Minibinder mutations against an Alistipes carbohydrate-binding domain-containing protein

The target is a carbohydrate-binding domain-containing protein from Alistipes, and the sequence used here may be a single domain of it. The modelled site draws on strands, helices and loops, and mixes hydrophobic side chains with polar and charged ones.

Target sequence: MKTIFIPLFALWMCSIRPAAAQESVTVSFSNPVLQESKFIQASTNLQGIYALETLVTGKIAGKRYRLDLVHVADGRENRRMSMNESVCASDTLEFFLASRPVGADSVCIALRSPIERICTLGITGTDRCILMETFPEQTPTTDKAIPVAAFCQGEPIEIPLPDGSVFRGLHYCSVRDGHLHPSKWHERFKLKDYLYFEIYFTDTPTTGK

Starting minibinder, 77 residues: MKKLKVKLKYIQYDENGRQIAFPFEVVVKIEVADDDDIVDAAFEKADELIKELKKYFGIDDDDDDNSIIQLTIKELD

A model of the two together, with the target as the first chain:
Amino acid sequence: MKTIFIPLFALWMCSIRPAAAQESVTVSFSNPVLQESKFIQASTNLQGIYALETLVTGKIAGKRYRLDLVHVADGRENRRMSMNESVCASDTLEFFLASRPVGADSVCIALRSPIERICTLGITGTDRCILMETFPEQTPTTDKAIPVAAFCQGEPIEIPLPDGSVFRGLHYCSVRDGHLHPSKWHERFKLKDYLYFEIYFTDTPTTGK
Amino acid sequence: MKKLKVKLKYIQYDENGRQIAFPFEVVVKIEVADDDDIVDAAFEKADELIKELKKYFGIDDDDDDNSIIQLTIKELD
């Protein structure tokens, strides 16, 4: 008598393996312009330049990453551009972002990580946009895409004053602090034309492939 | 009287470069006497606006060294 009982258990034991490790990461931000001379700070202000330094820390050494620039127009992803793709040399990944408006209908974006890439995109109302950090809906992990920055307008506000007059303006923190993925900003905040930056991690192939 | 459009952009950062005051932009129209300095009038209005906006958002004004103030002034017809 020859039984095949072992093949079923052997196939079950061999076929079950988690594909990717989920690792928590911390994303932090700073404005590098604040450490510069007052002349440089005034020059960036006069040109409408914003800058953001982003730091991602966690168990990421050896992981491959891709940093995408995403253009959302009228609530739809219009374009997605890979700005950089590389391997994390350590458990810390650092990149620098800067934006400069070009008239009222374009923005020049610079990214360094560590290679510098520069592109220009059409975005309406750039004189009302800022480059800001994004806050996640969930704790950032390496098995999911992580939004890290955005170039966008603010939410319209009206502030009544004691004298009965009303100040009107844009409040950018209501968008940032909303803790929503930037793909949802059109529906929630009525933002029509903006960019966001999104990082993806993948594990490098194992030697046991 | 001169009529001005004043646009104020205000951002305050902590020592690590994180934004601690809410970044905001406000646009107002003001009237200024013909013999008054329009720059001085616009800065006085900006200081008033920042103070009122901080009150509205419940923000203490403890640190001015890490703020960026952008003031744009346009004279209207």

All structures and binding effects described here are computed, and none is measured in a laboratory. Mutations are always in the binder, and target residues are labelled as such. Each mutant is compared with the parent, meaning the best design so far. The first parent is the starting design, which has no reliable placement on the target.

I11L and Y13R change the binder's first strand, where neither original residue has contacts that can be assigned. Predicted affinity after the pair is about unchanged. In the mutant, L11 grazes target Y50 and R13 grazes target N31 and L34, probably too lightly to matter. Neither mutation is kept.

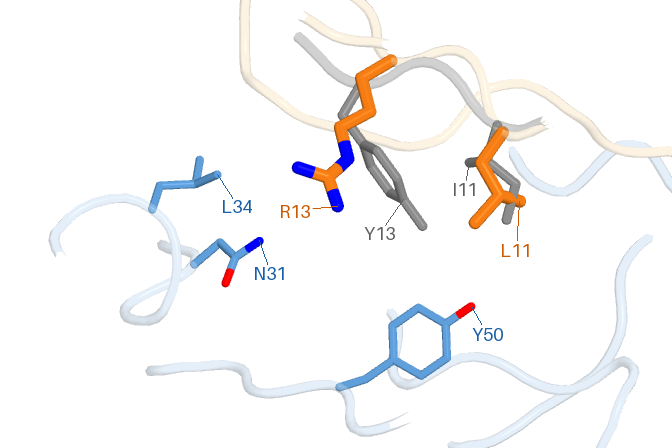
I11L and Y13R near target N31, L34 and Y50, with the parent overlaid on the mutant's pose, old side chains in gray, new ones in orange and target residues in blue. Each close-up shows one of several predicted models, with close polar atoms joined by dashes; the text counts only contacts that most of the models share.

E25R reverses a charge in the second strand, and Y56L replaces an aromatic ring in the helix. Neither old residue has a defined partner. As far as predicted binding goes, the pair is neutral. The binder's placement stays uncertain, and the parent stands.

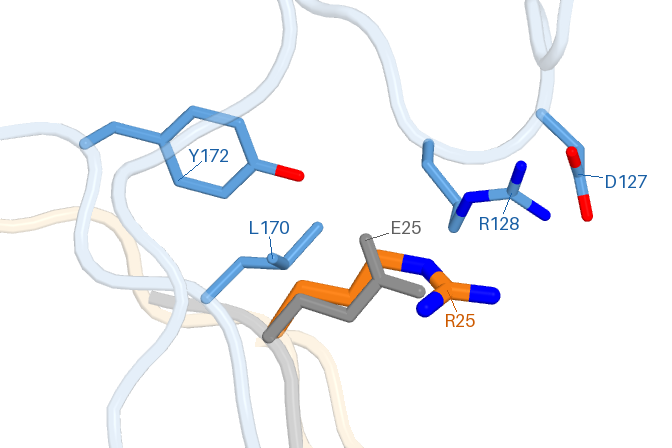
E25R with target D127, R128, L170 and Y172.

The binder is changed by K9H, at a first-strand lysine with no assignable contacts. What follows for computed binding is no net effect. The histidine mutant also lacks a dependable pose and is set aside.

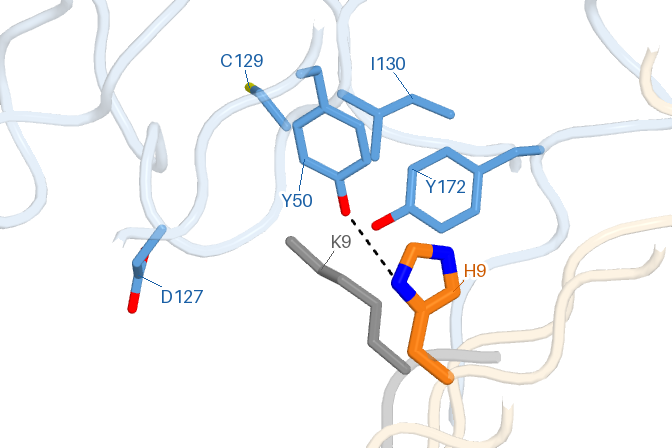
K9H with target Y50, D127, C129, I130 and Y172.

E25A trims the second-strand glutamate, still without a known partner, to a methyl side chain. The mutation leaves predicted affinity about where it was. Removing this charge does not settle the binder on the target, and the parent is retained.

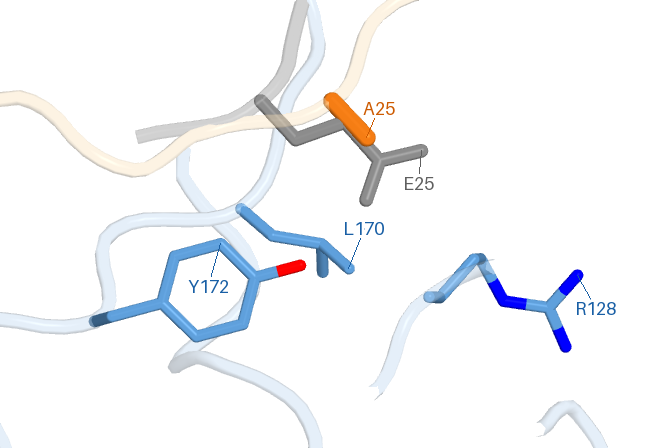
E25A with target R128, L170 and Y172.

K9I exchanges the first-strand lysine for a branched hydrophobic residue. With it, the modelled association seems to stay level. There is again no trustworthy pose to interpret, and the mutation is dropped.

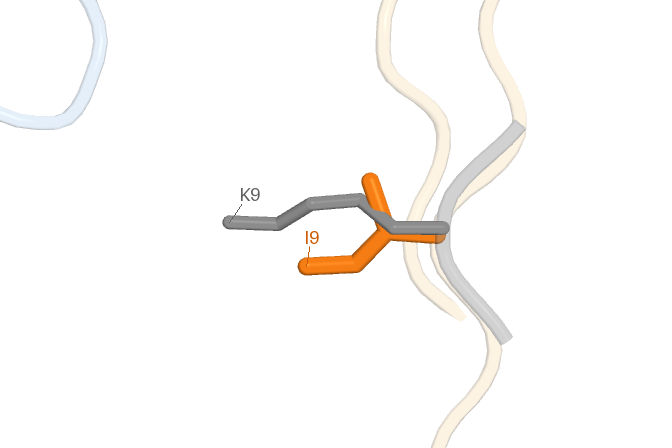
K9I, with the parent overlaid on the mutant's pose and no target residue near enough to draw.

P23A replaces a second-strand proline that has no defined contacts. It is expected to strengthen the complex greatly. A23 rests against target Y172, and their backbones share a hydrogen bond. Proline has no amide hydrogen and restricts backbone shape, so its removal probably frees this strand to pair with the target's main chain. This mutant becomes the parent.

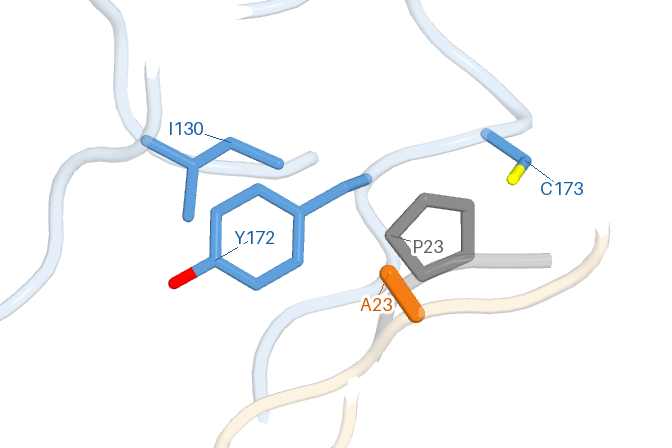
P23A with target I130, Y172 and C173.

Q19Y alters a loop residue that lies against target E133 and F135. Predicted affinity after the mutation is improved. Y19 keeps those neighbours and also reaches target F29. The ring likely covers this phenylalanine-lined patch better than a flexible, polar glutamine can. Q19Y joins P23A in the parent.

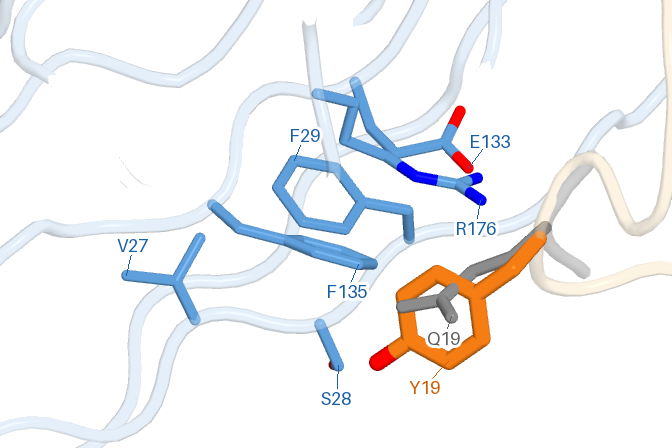
Q19Y with target V27, S28, F29, E133, F135 and R176.

L53M and Y56E are in the helix, where L53 contacts target F167 and Y56 contacts target I159. For predicted binding, the pair is detrimental. M53 touches target I159 and F167, and E56 still meets target I159, so lost partners do not explain the result. A carboxylate may suit this hydrophobic surface less well than a ring, but the effects of the two mutations cannot be separated. Both are discarded.

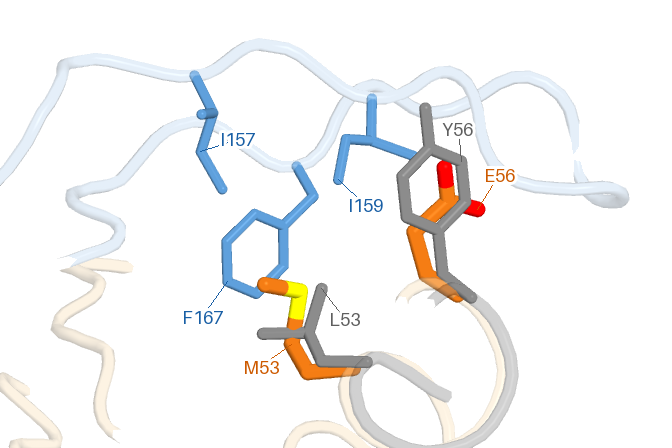
L53M and Y56E with target I157, I159 and F167.

The binder is changed by A23Y and F57I. In the parent, A23 pairs with the backbone of target Y172, while F57 in the helix sits against target I157, I159 and H171. What follows for computed binding is severe impairment. Y23 still touches target Y172 but loses the backbone bond, and I57 has no consistent partner. Hydrogen bonds from binder K7 to target D127, and from binder Y13 and G17 to target N31, also disappear. New contacts of binder F24 and Y56 with target I157, and of binder E52 with target L161, do not compensate. Crowding at position 23 and the missing ring at 57 may both contribute. The parent stands.

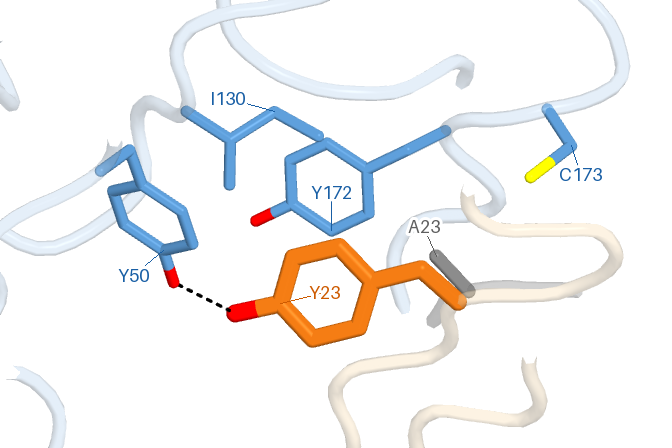
A23Y with target Y50, I130, Y172 and C173.

A21L enlarges a second-strand residue that only brushes target C173. The mutation spares predicted affinity. Leucine makes the same marginal contact, suggesting that its extra bulk finds little to bury. Elsewhere, binder E48 comes close to the similarly charged target D163. A21L is not kept.

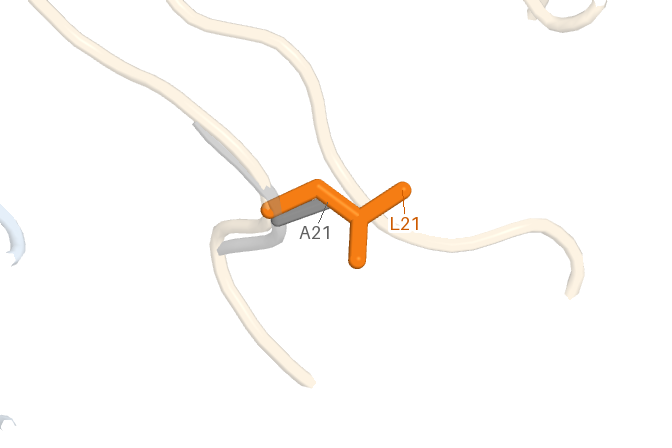
A21L, with no target residue near enough to draw.

E25P replaces a glutamate that now forms a salt bridge with target R128, lies against target R128 and Y172, and pairs its backbone with target L170. The mutation badly compromises predicted affinity. P25 retains only packing with target R128, and the binder shifts. Binder F22 now meets target I130 and Y172, and binder F24 meets target Y172. Binder K9 loses its hydrogen bonds to the backbone of target D127 and C129, and binder Y13 stops packing against target N31. As at position 23, proline probably prevents backbone pairing. The mutant is rejected.

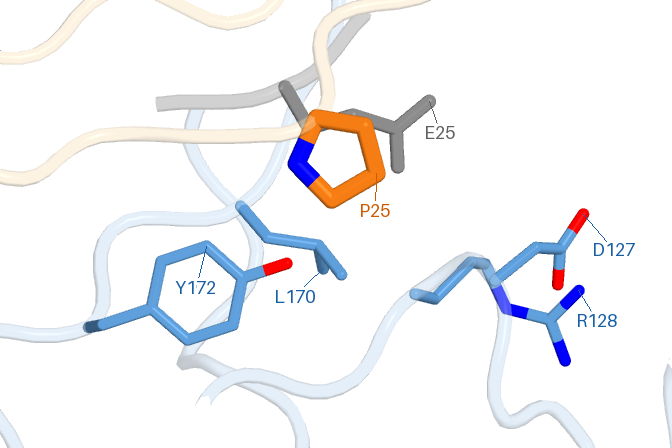
E25P with target D127, R128, L170 and Y172.

I68Y changes a third-strand residue that leans on target N45. With it, the modelled association seems to hold. Y68 keeps that contact and adds a hydrogen bond to the backbone of target N45, while binder Q70 loses its own bond to that backbone. The gain and loss may cancel, and the parent is unchanged.

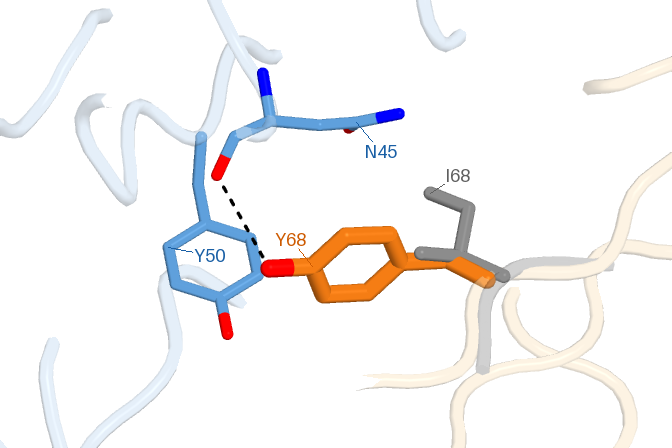
I68Y with target N45 and Y50.

F22M and F57I replace phenylalanines in the second strand and the helix. Both touch target H171, and F57 also covers target I157 and I159. The pair is expected to weaken the complex. M22 only skims target C173, and I57 only skims target H171. Binder E52 gains contact with target L161, while binder K7 loses its bond to the backbone of target D127. Both mutants carrying F57I fare worse, which suggests that the ring at 57 matters, although F57I is never tested alone. Neither mutation is kept.

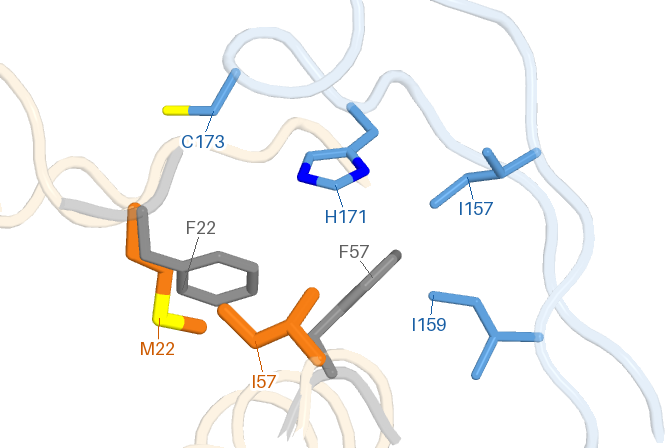
F22M and F57I with target I157, I159, H171 and C173.

E25A and V27T both lie in the second strand. E25 has its salt bridge to target R128 and its contacts with target L170 and Y172, whereas V27 has no regular partner. Predicted affinity after the pair is improved. A25 gives up the salt bridge, keeps the backbone bond to target L170, and nestles against target L170 and Y172. T27 makes no lasting contact. Binder I11 now meets target I130 and binder Q70 hydrogen-bonds to target Y50, while binder K7 loses its bond to the backbone of target D127 and binder F22 eases away from target H171.

A small side chain at 25 may let the paired strand sit more snugly. That would fit E25A doing nothing while P23 is still present, but V27T could also contribute. Both mutations enter the parent.

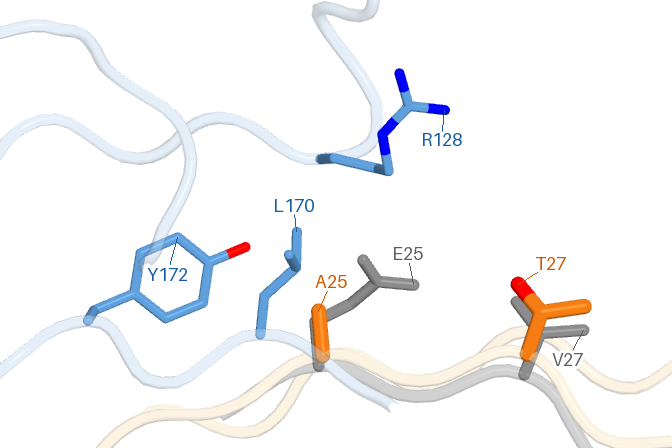
E25A and V27T with target R128, L170 and Y172.

F22L alters a residue now in only glancing contact with target H171 and C173. As far as predicted binding goes, it is neutral. L22 touches the same residues just as lightly, and binder E52 picks up target L161. The ring at 22 appears dispensable in this parent, which stays in place.

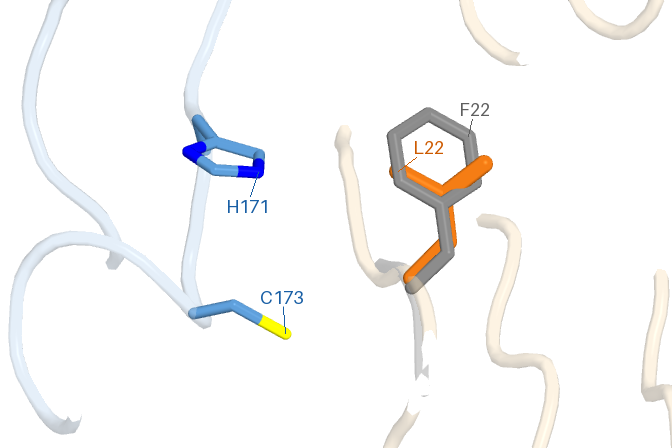
F22L with target H171 and C173.

The binder is changed by I68T, at the isoleucine resting on target N45. What follows for computed binding is no net effect. T68 scarcely reaches target N45, binder Q70 loses its hydrogen bond to target Y50, and binder F22 regains fuller contact with target H171. Packing at 68 seems to count for little. The mutation is not carried forward.

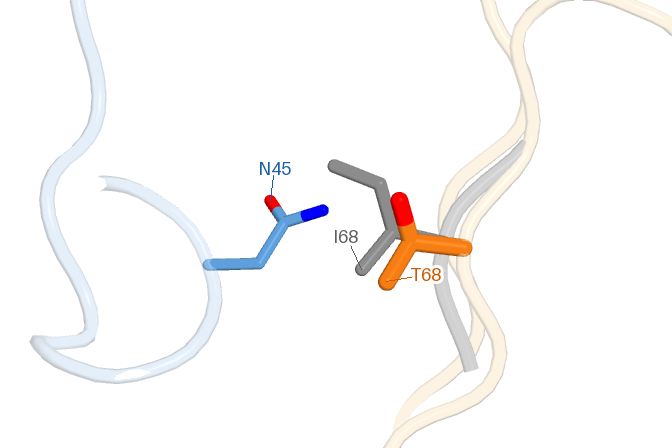
I68T with target N45.

I68H puts a polar ring in place of the same isoleucine beside target N45. It is expected to leave the complex about as stable as before. H68 both touches and hydrogen-bonds to target N45, but the bond from binder Q70 to target Y50 is lost. This looks like another even exchange, and the parent is retained.

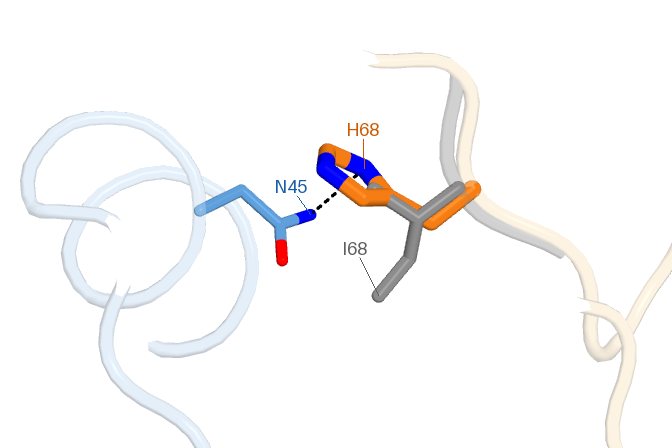
I68H with target N45.

The best design overall carries Q19Y, P23A, E25A and V27T. It is predicted to bind far better than the starting design, with a confidently modelled interface.

Final sequence: MKKLKVKLKYIQYDENGRYIAFAFAVTVKIEVADDDDIVDAAFEKADELIKELKKYFGIDDDDDDNSIIQLTIKELD

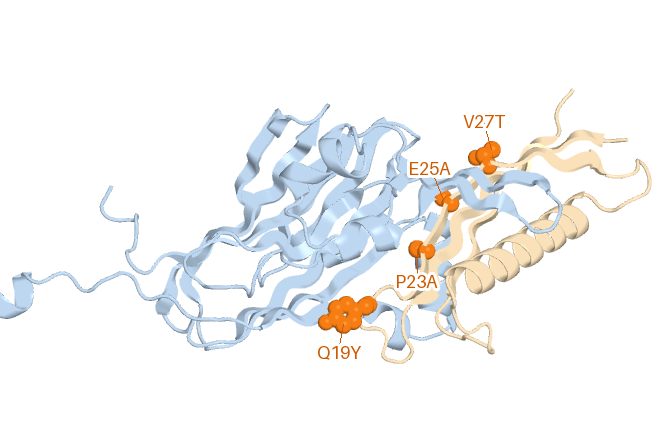
The whole final complex, with the target in pale blue, the binder in pale orange and side chains that differ from the start as orange spheres.

Above all, the predictions favor a binder strand whose backbone can pair with target L170 and Y172. Alanine suits binder positions 23 and 25, and the salt bridge from 25 to target R128 is dispensable. They also favor tyrosine at binder 19, against target F29, E133 and F135. On the helix, they support keeping hydrophobic L53 and aromatic Y56 and F57 over target I157, I159, F167 and H171, although that evidence comes only from paired mutations.

The first strand completes the modelled interface, with side-chain preferences that are less well tested. Binder K7 forms a salt bridge with target D127, binder K9 hydrogen-bonds to target Y50 and the backbone of target D127 and C129, binder I11 lies on target Y50 and I130, and binder Y13 meets target N31 and L34. Binder positions 21, 22 and 68 tolerate the single substitutions tried, without predicted gain. The predictions argue against proline at 23 or 25 and, less certainly, against a bulky residue at 23, an acidic one at 56 and loss of the ring at 57.